# Recognising a helical surface on an Enterococcus sigma-70 region 4 protein

A helical surface that mixes nonpolar and charged side chains poses a double problem: a partner must cover the hydrocarbon without stranding charges away from water. The target here, an RNA polymerase sigma-70 region 4 domain-containing protein from Enterococcus, presented such a surface to a two-helix minibinder of 65 residues.

Target sequence: MHKQKQLKGVIEELDQRVEKLEKEREEIIQLIDKFNGLNQRILKLKYVEGLTLESIADELGYSYSYIKNKHAEIMRMIRFTKRV

Starting binder: SNFSFLEKMKIPARLIRKKAQLKEVKKQLKYMKKLEKGGSDKEIEKGMAASKELLKKIDEENAAD

Modelled complex:
Amino acid sequence: MHKQKQLKGVIEELDQRVEKLEKEREEIIQLIDKFNGLNQRILKLKYVEGLTLESIADELGYSYSYIKNKHAEIMRMIRFTKRV
Amino acid sequence: SNFSFLEKMKIPARLIRKKAQLKEVKKQLKYMKKLEKGGSDKEIEKGMAASKELLKKIDEENAAD
């Protein structure tokens, strides 16, 4: 089979996977929007909106050091729940 | 919206993983489209193999959850 035909098939598979992953991401975002509190706001601003921790601190009215520590705490909690 | 504390934490981890997976697949897709326009047969073969391995890795990551 010609390499260009095989290549086109792989490109289509990658493209379909992007579409699937984007749909899954959007479903997760909708679930995050139902959460309350500072932790959810930090995670949404960081991972959905793409802000740096410094910009998050500025937007929320906290020090960078406080938000950095809070984010690290959240990440430790996530790693802990993966062991369960 | 009635998730337990532990479930709430799993949801952010899933989002982080999904963002990383999208970044990798989009990067590979852009590269493969470049190969479509001017890659050698050897480059195309290596790129296709790398793409299949990336998709397999992502499937394994998602199945482990």

All structures and effects on binding were computational predictions, and none was measured. Each variant was made from the best design so far, the incumbent, and every substitution was in the binder.

## Arg14Lys and Lys52Tyr

Arg14, in helix 1, lay against target Ile28, while Lys52, in helix 2, grazed target Val10. After Arg14Lys and Lys52Tyr, the binder was predicted to bind much as before, and neither was kept. Tyr52 settled onto Val10 but Lys14 scarcely reached Ile28, so gain and loss may have cancelled.

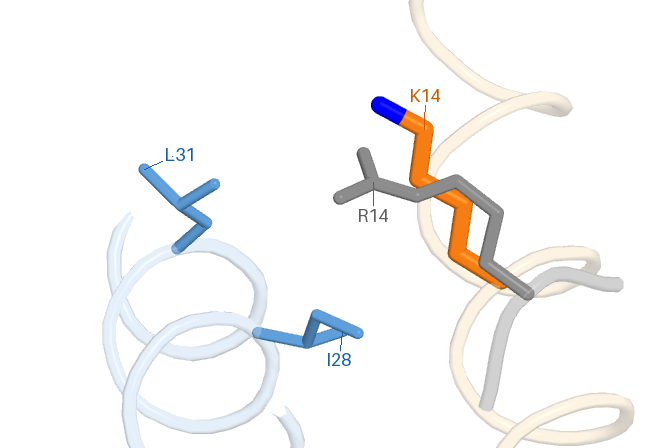
Arg14Lys is shown with the old side chain gray, the new one orange, and target Ile28 and Leu31 blue. Only one of the repeated predictions is pictured each time, with dashes for its possible hydrogen bonds; the text counts only contacts that most of the models share.

## Pro12Asp and Leu15Val

In helix 1, Pro12 touched target Leu43 and Ile78, and Leu15 touched target Ile28 and Ile32. Introducing Pro12Asp and Leu15Val impaired predicted binding, and both were dropped. Val15 kept its partners and added target Val48, whereas Asp12 lost Ile78. Desolvating a carboxylate among hydrocarbons was a plausible cost, although neither substitution was isolated.

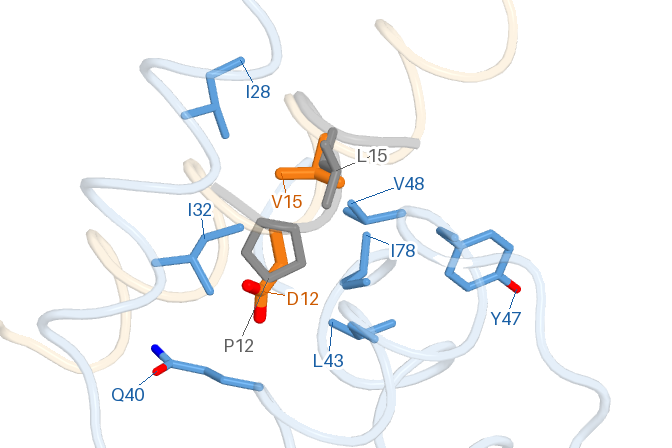
Pro12Asp and Leu15Val appear with target Ile28, Ile32, Leu43, Val48 and Ile78.

## Lys18Asn and Lys19Phe

Midway along helix 1, Lys18 touched target Leu21 and Arg25 and formed a salt bridge with Glu24; Lys19 had no consistent partner. Lys18Asn with Lys19Phe was flagged as a predicted affinity gain, and this variant became the incumbent.

Asn18 gave up the salt bridge, hydrogen-bonded to the Leu21 backbone and touched target Arg25 and Ile28. Phe19 covered target Tyr47 and Gly50, while binder Leu15 gained target Leu43, Tyr47 and Val48. The hydrogen bond, the added nonpolar burial or both could have been responsible.

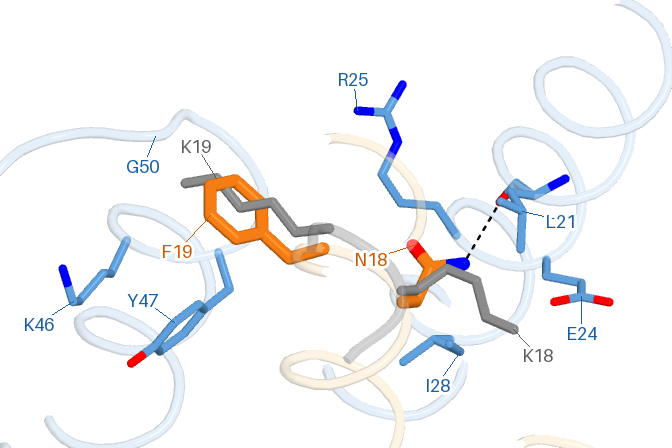
Lys18Asn and Lys19Phe appear with target Leu21, Glu24, Arg25, Ile28, Tyr47 and Gly50.

## Met9Arg

Met9, early in helix 1, rested on target Met77 and Thr81. Modelled binding after Met9Arg was worse than that of the incumbent, which stood. Although binder Leu15 picked up target Ile32, Arg9 only brushed Met77. Its strongly hydrated guanidinium probably suited this patch less than a nonpolar thioether did.

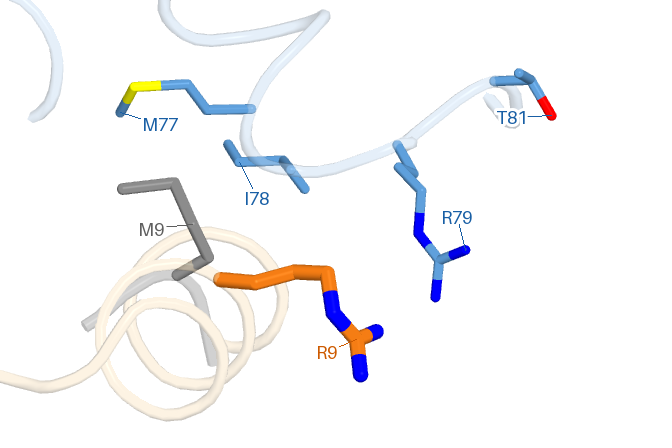
Met9Arg is shown beside target Met77, Ile78, Arg79 and Thr81.

## Arg14Phe and Ile16Tyr

On helix 1, Arg14 met target Ile28, and Ile16 met target Tyr47 and Met75. Placed in the incumbent, Arg14Phe and Ile16Tyr shifted predicted binding very unfavorably and were discarded. Phe14 retained Ile28, but Tyr16 merely skimmed target Lys46 and Tyr47. The binder moved, its Ile11 leaving target Leu31 and Ile32 and its Pro12 leaving target Leu43. The original arrangement apparently could not accommodate one or both rings.

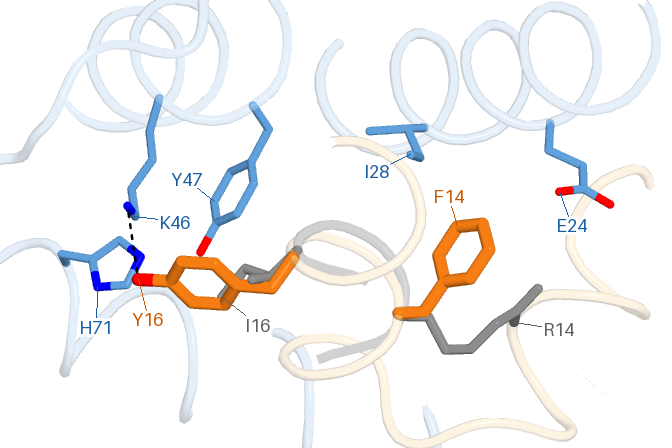
Arg14Phe and Ile16Tyr appear near target Ile28, Lys46 and Tyr47, with the old binder superimposed on the new pose.

## Met9Ile and Glu36Tyr

At opposite ends of helix 1, Met9 contacted target Met77 and Thr81, and Glu36 contacted target Leu7 and Ile11. After Met9Ile and Glu36Tyr, the binder was expected to bind about as before, so the incumbent remained. Both positions kept their partners, with Ile9 adding target Ile78 and Tyr36 adding target Gln4. The contacts did not explain the absence of a gain.

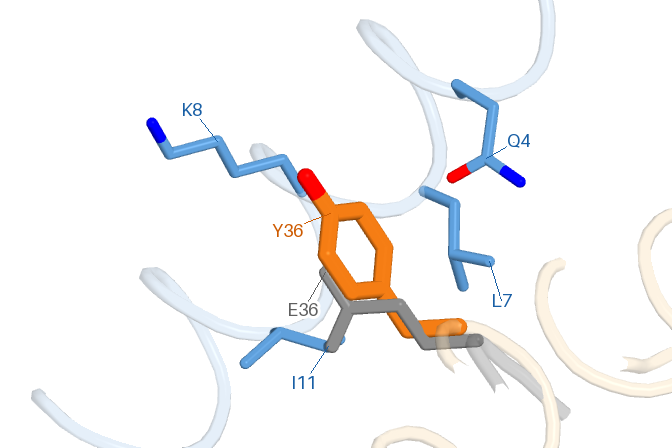
Glu36Tyr is shown with target Gln4, Leu7, Lys8 and Ile11.

## Leu15Glu and Leu22Tyr

From helix 1, Leu15 reached target Ile28, Leu43, Tyr47 and Val48, and Leu22 reached target Val18, Leu21, Glu22 and Arg25. Introducing Leu15Glu and Leu22Tyr severely impaired computed binding, and neither was kept. Glu15 held only Ile28, Tyr22 lost Val18, and binder positions 11, 12 and 14 also shed contacts. A charge in the hydrophobic cluster was the likelier cause, though the tyrosine may have contributed.

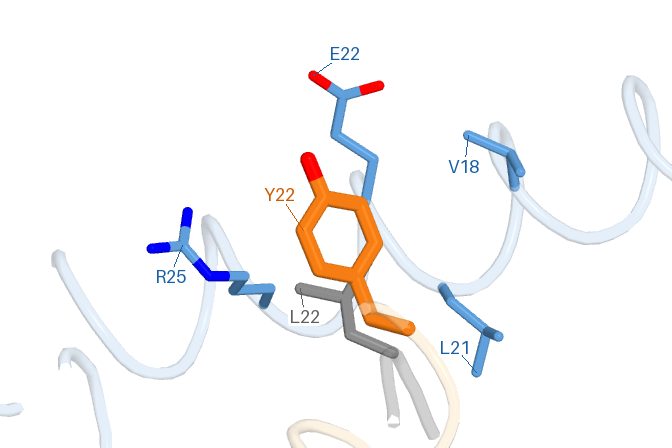
Leu22Tyr is shown with target Val18, Leu21, Glu22 and Arg25.

## Phe3Ile and Ile44Val

Phe3, in the N-terminal loop, had no persistent contact in the incumbent, while Ile44, in helix 2, leaned on target Leu7. Phe3Ile with Ile44Val registered as roughly neutral for predicted affinity and was not adopted. Ile3 remained unengaged and Val44 still reached Leu7, suggesting that the extra carbon was dispensable.

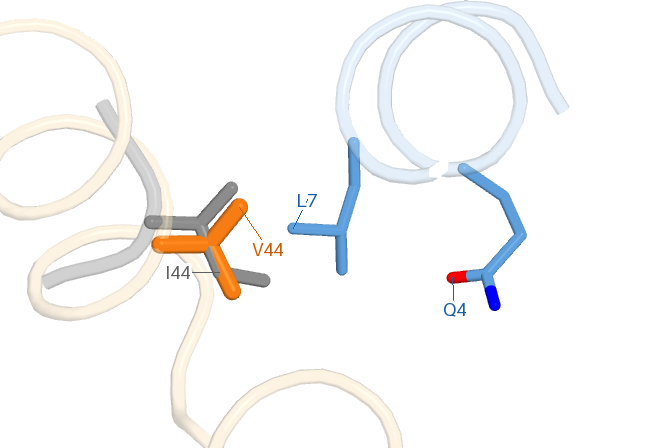
Ile44Val is shown beside target Gln4 and Leu7.

## Pro12Ala

Pro12 faced target Leu43 and Ile78 from within helix 1. Predicted binding after Pro12Ala was better than that of the incumbent, and the substitution was carried forward. Ala12 kept both partners, while binder Phe3 gained target Lys34 and binder Leu15 gained target Ile32. Alanine supplies the backbone amide hydrogen that proline lacks, so it may have steadied the helix while remaining small and nonpolar.

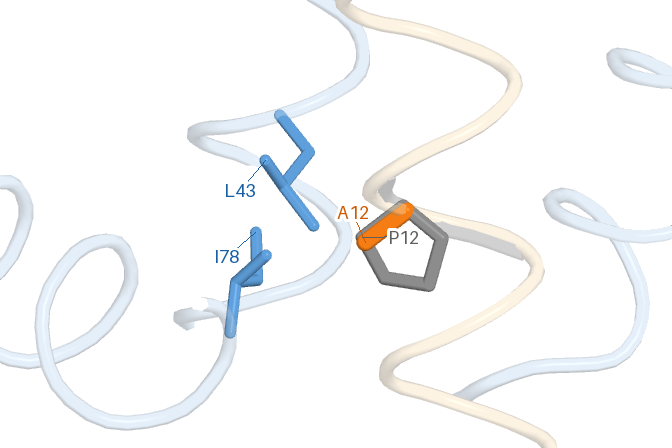
Pro12Ala is shown with target Leu43 and Ile78.

## Asn18Glu and Lys33Met

Asn18 hydrogen-bonded to the backbone of target Leu21, and Lys33, farther along helix 1, touched target Ile11. In the incumbent, Asn18Glu and Lys33Met shifted modelled binding unfavorably and were dropped. Met33 preserved its contact, but Glu18 lost the hydrogen bond and target Arg25, and sat near target Glu24. The missing bond and repulsion between carboxylates offered a likely explanation.

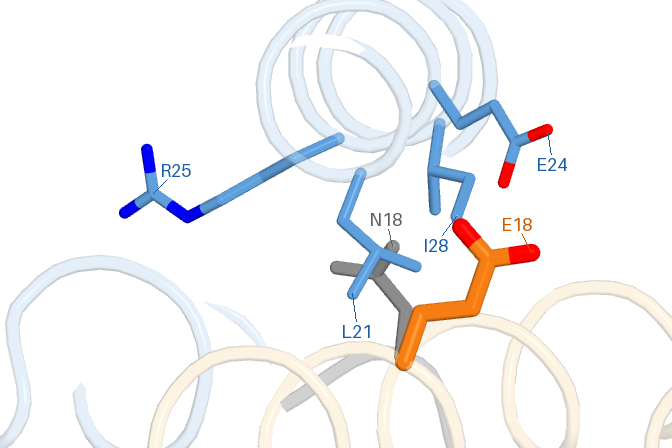
Asn18Glu appears with target Leu21, Glu24, Arg25 and Ile28.

## Met48Ile

Met48, in helix 2, lay across target Gln6, Leu7 and Val10. After Met48Ile, the binder was predicted to bind much as before, and methionine stayed. Ile48 covered the same residues, so this patch seemed to tolerate branching.

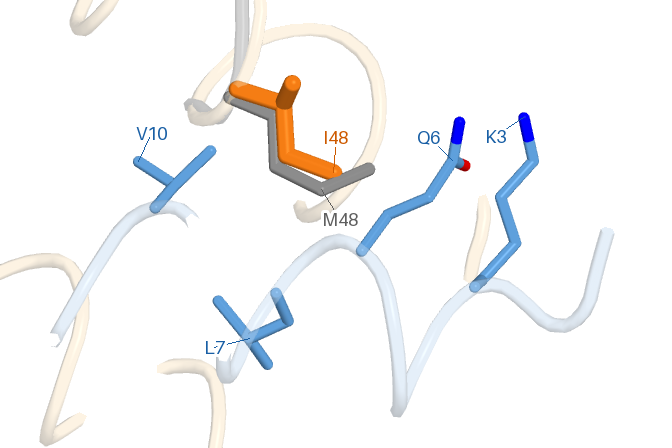
Met48Ile is shown with target Lys3, Gln6, Leu7 and Val10.

## Ile11Ala and Phe19Lys

In helix 1, Ile11 nestled against target Leu31, Ile32 and Phe35, and Phe19 against target Tyr47 and Gly50. Introducing Ile11Ala and Phe19Lys weakened predicted binding, so the incumbent stood. Ala11 lost Ile32 and Lys19 lost Gly50. Reduced nonpolar coverage at either position could have accounted for the decline.

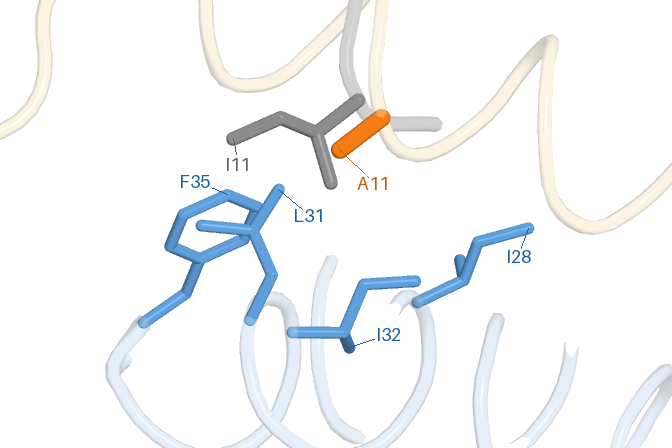
Ile11Ala appears with target Ile28, Leu31, Ile32 and Phe35.

## Phe19Trp and Leu29Met

Phe19 covered target Tyr47 and Gly50, while Leu29, later in helix 1, met target Ile11, Leu14 and Asp15. Phe19Trp with Leu29Met was flagged as making little difference to computed affinity and was not retained. Trp19 lost Gly50 and Met29 lost target Ile11, so neither contact appeared essential when large nonpolar side chains remained.

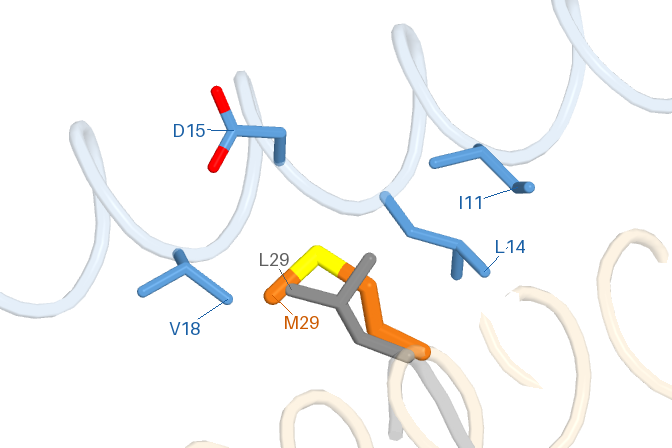
Leu29Met is shown with target Ile11, Leu14, Asp15 and Val18.

## Met48Tyr

Met48 still joined helix 2 to target Gln6, Leu7 and Val10. Expected binding after Met48Tyr was on par with that of the incumbent, which was kept. Tyr48 relinquished Leu7, but binder Met32 picked it up, perhaps compensating.

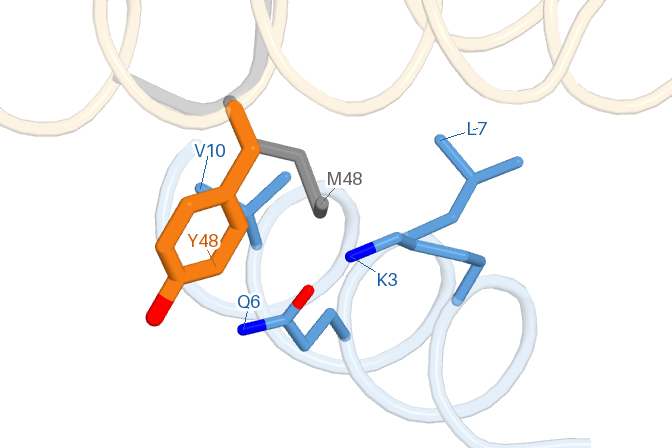
Met48Tyr appears beside target Lys3, Gln6, Leu7 and Val10.

## Ile16Ala and Asp41Asn

Ile16, in helix 1, spanned target Tyr47 and Met75, and Asp41, in helix 2, touched target Lys3. Placed in the incumbent, Ile16Ala and Asp41Asn shifted predicted binding unfavorably and were set aside. Ala16 fell short of Met75, while Asn41 still met Lys3. Lost packing was a probable cause, though weaker attraction to the lysine could not be excluded.

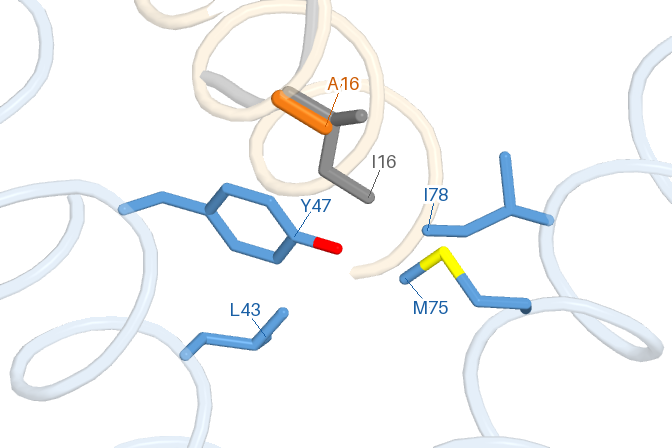
Ile16Ala is shown with target Leu43, Tyr47, Met75 and Ile78.

## Arg14Val

Arg14, in helix 1, rested on target Ile28. After Arg14Val, the binder was modelled as binding about equally well, and arginine stayed. Val14 maintained the contact, which suggested that it did not depend on a positive charge.

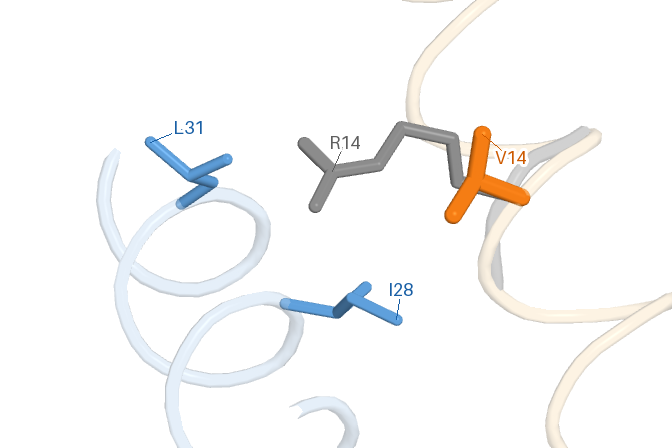
Arg14Val appears beside target Ile28 and Leu31.

## Ile16Tyr

Ile16 linked helix 1 to target Tyr47 and Met75. Introduced alone, Ile16Tyr impaired predicted binding and was dropped. Tyr16 kept both partners, but binder Phe19 left target Gly50, while binder Lys10 and Ala13 gained target Thr81 and Ile78, respectively. The bulky ring may have reseated the helix. It could also have contributed to the larger predicted loss seen with Arg14Phe in an earlier incumbent.

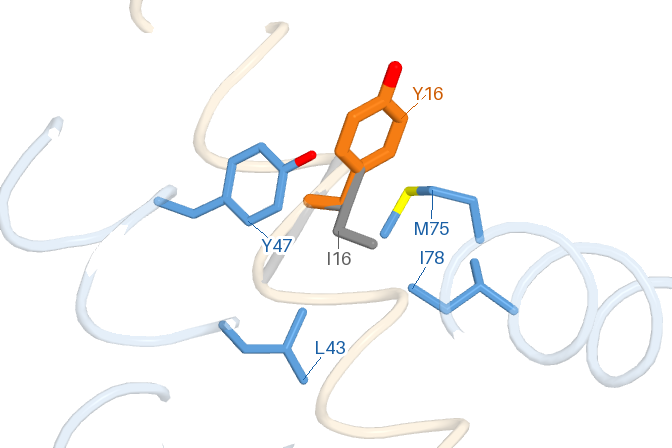
Ile16Tyr is shown with target Leu43, Tyr47, Met75 and Ile78.

## What the target asked of a binder

The best design carried Pro12Ala, Lys18Asn and Lys19Phe. Its interface was modelled with confidence, and it was predicted to bind far better than the starting design.

Final binder: SNFSFLEKMKIAARLIRNFAQLKEVKKQLKYMKKLEKGGSDKEIEKGMAASKELLKKIDEENAAD

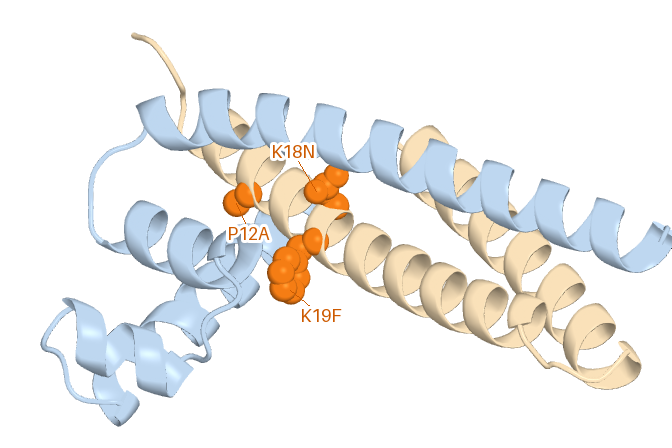
The final complex shows the target in pale blue and the binder in pale orange, with Pro12Ala, Lys18Asn and Lys19Phe as orange spheres.

The predictions favored a nonpolar face on helix 1 against target Ile28, Ile32, Leu43, Tyr47, Met75 and Met77. Single substitutions supported methionine over arginine at binder position 9, alanine over proline at 12, and isoleucine over tyrosine at 16. Paired substitutions pointed, less certainly, to sizeable aliphatic residues at 11 and 15, a neutral hydrogen-bond donor at 18 and an aromatic ring at 19.

Binder positions 22, 25, 29, 32, 44, 48 and 55 extended the packing along the target's first helix, flanked by salt bridges from binder Lys26, Glu45 and Asp59. Positions 14, 44 and 48 accepted alternatives without evident benefit. The calculations argued against charge at 9, 12 or 15, a carboxylate beside target Glu24, and a residue at 16 much larger, or probably much smaller, than isoleucine.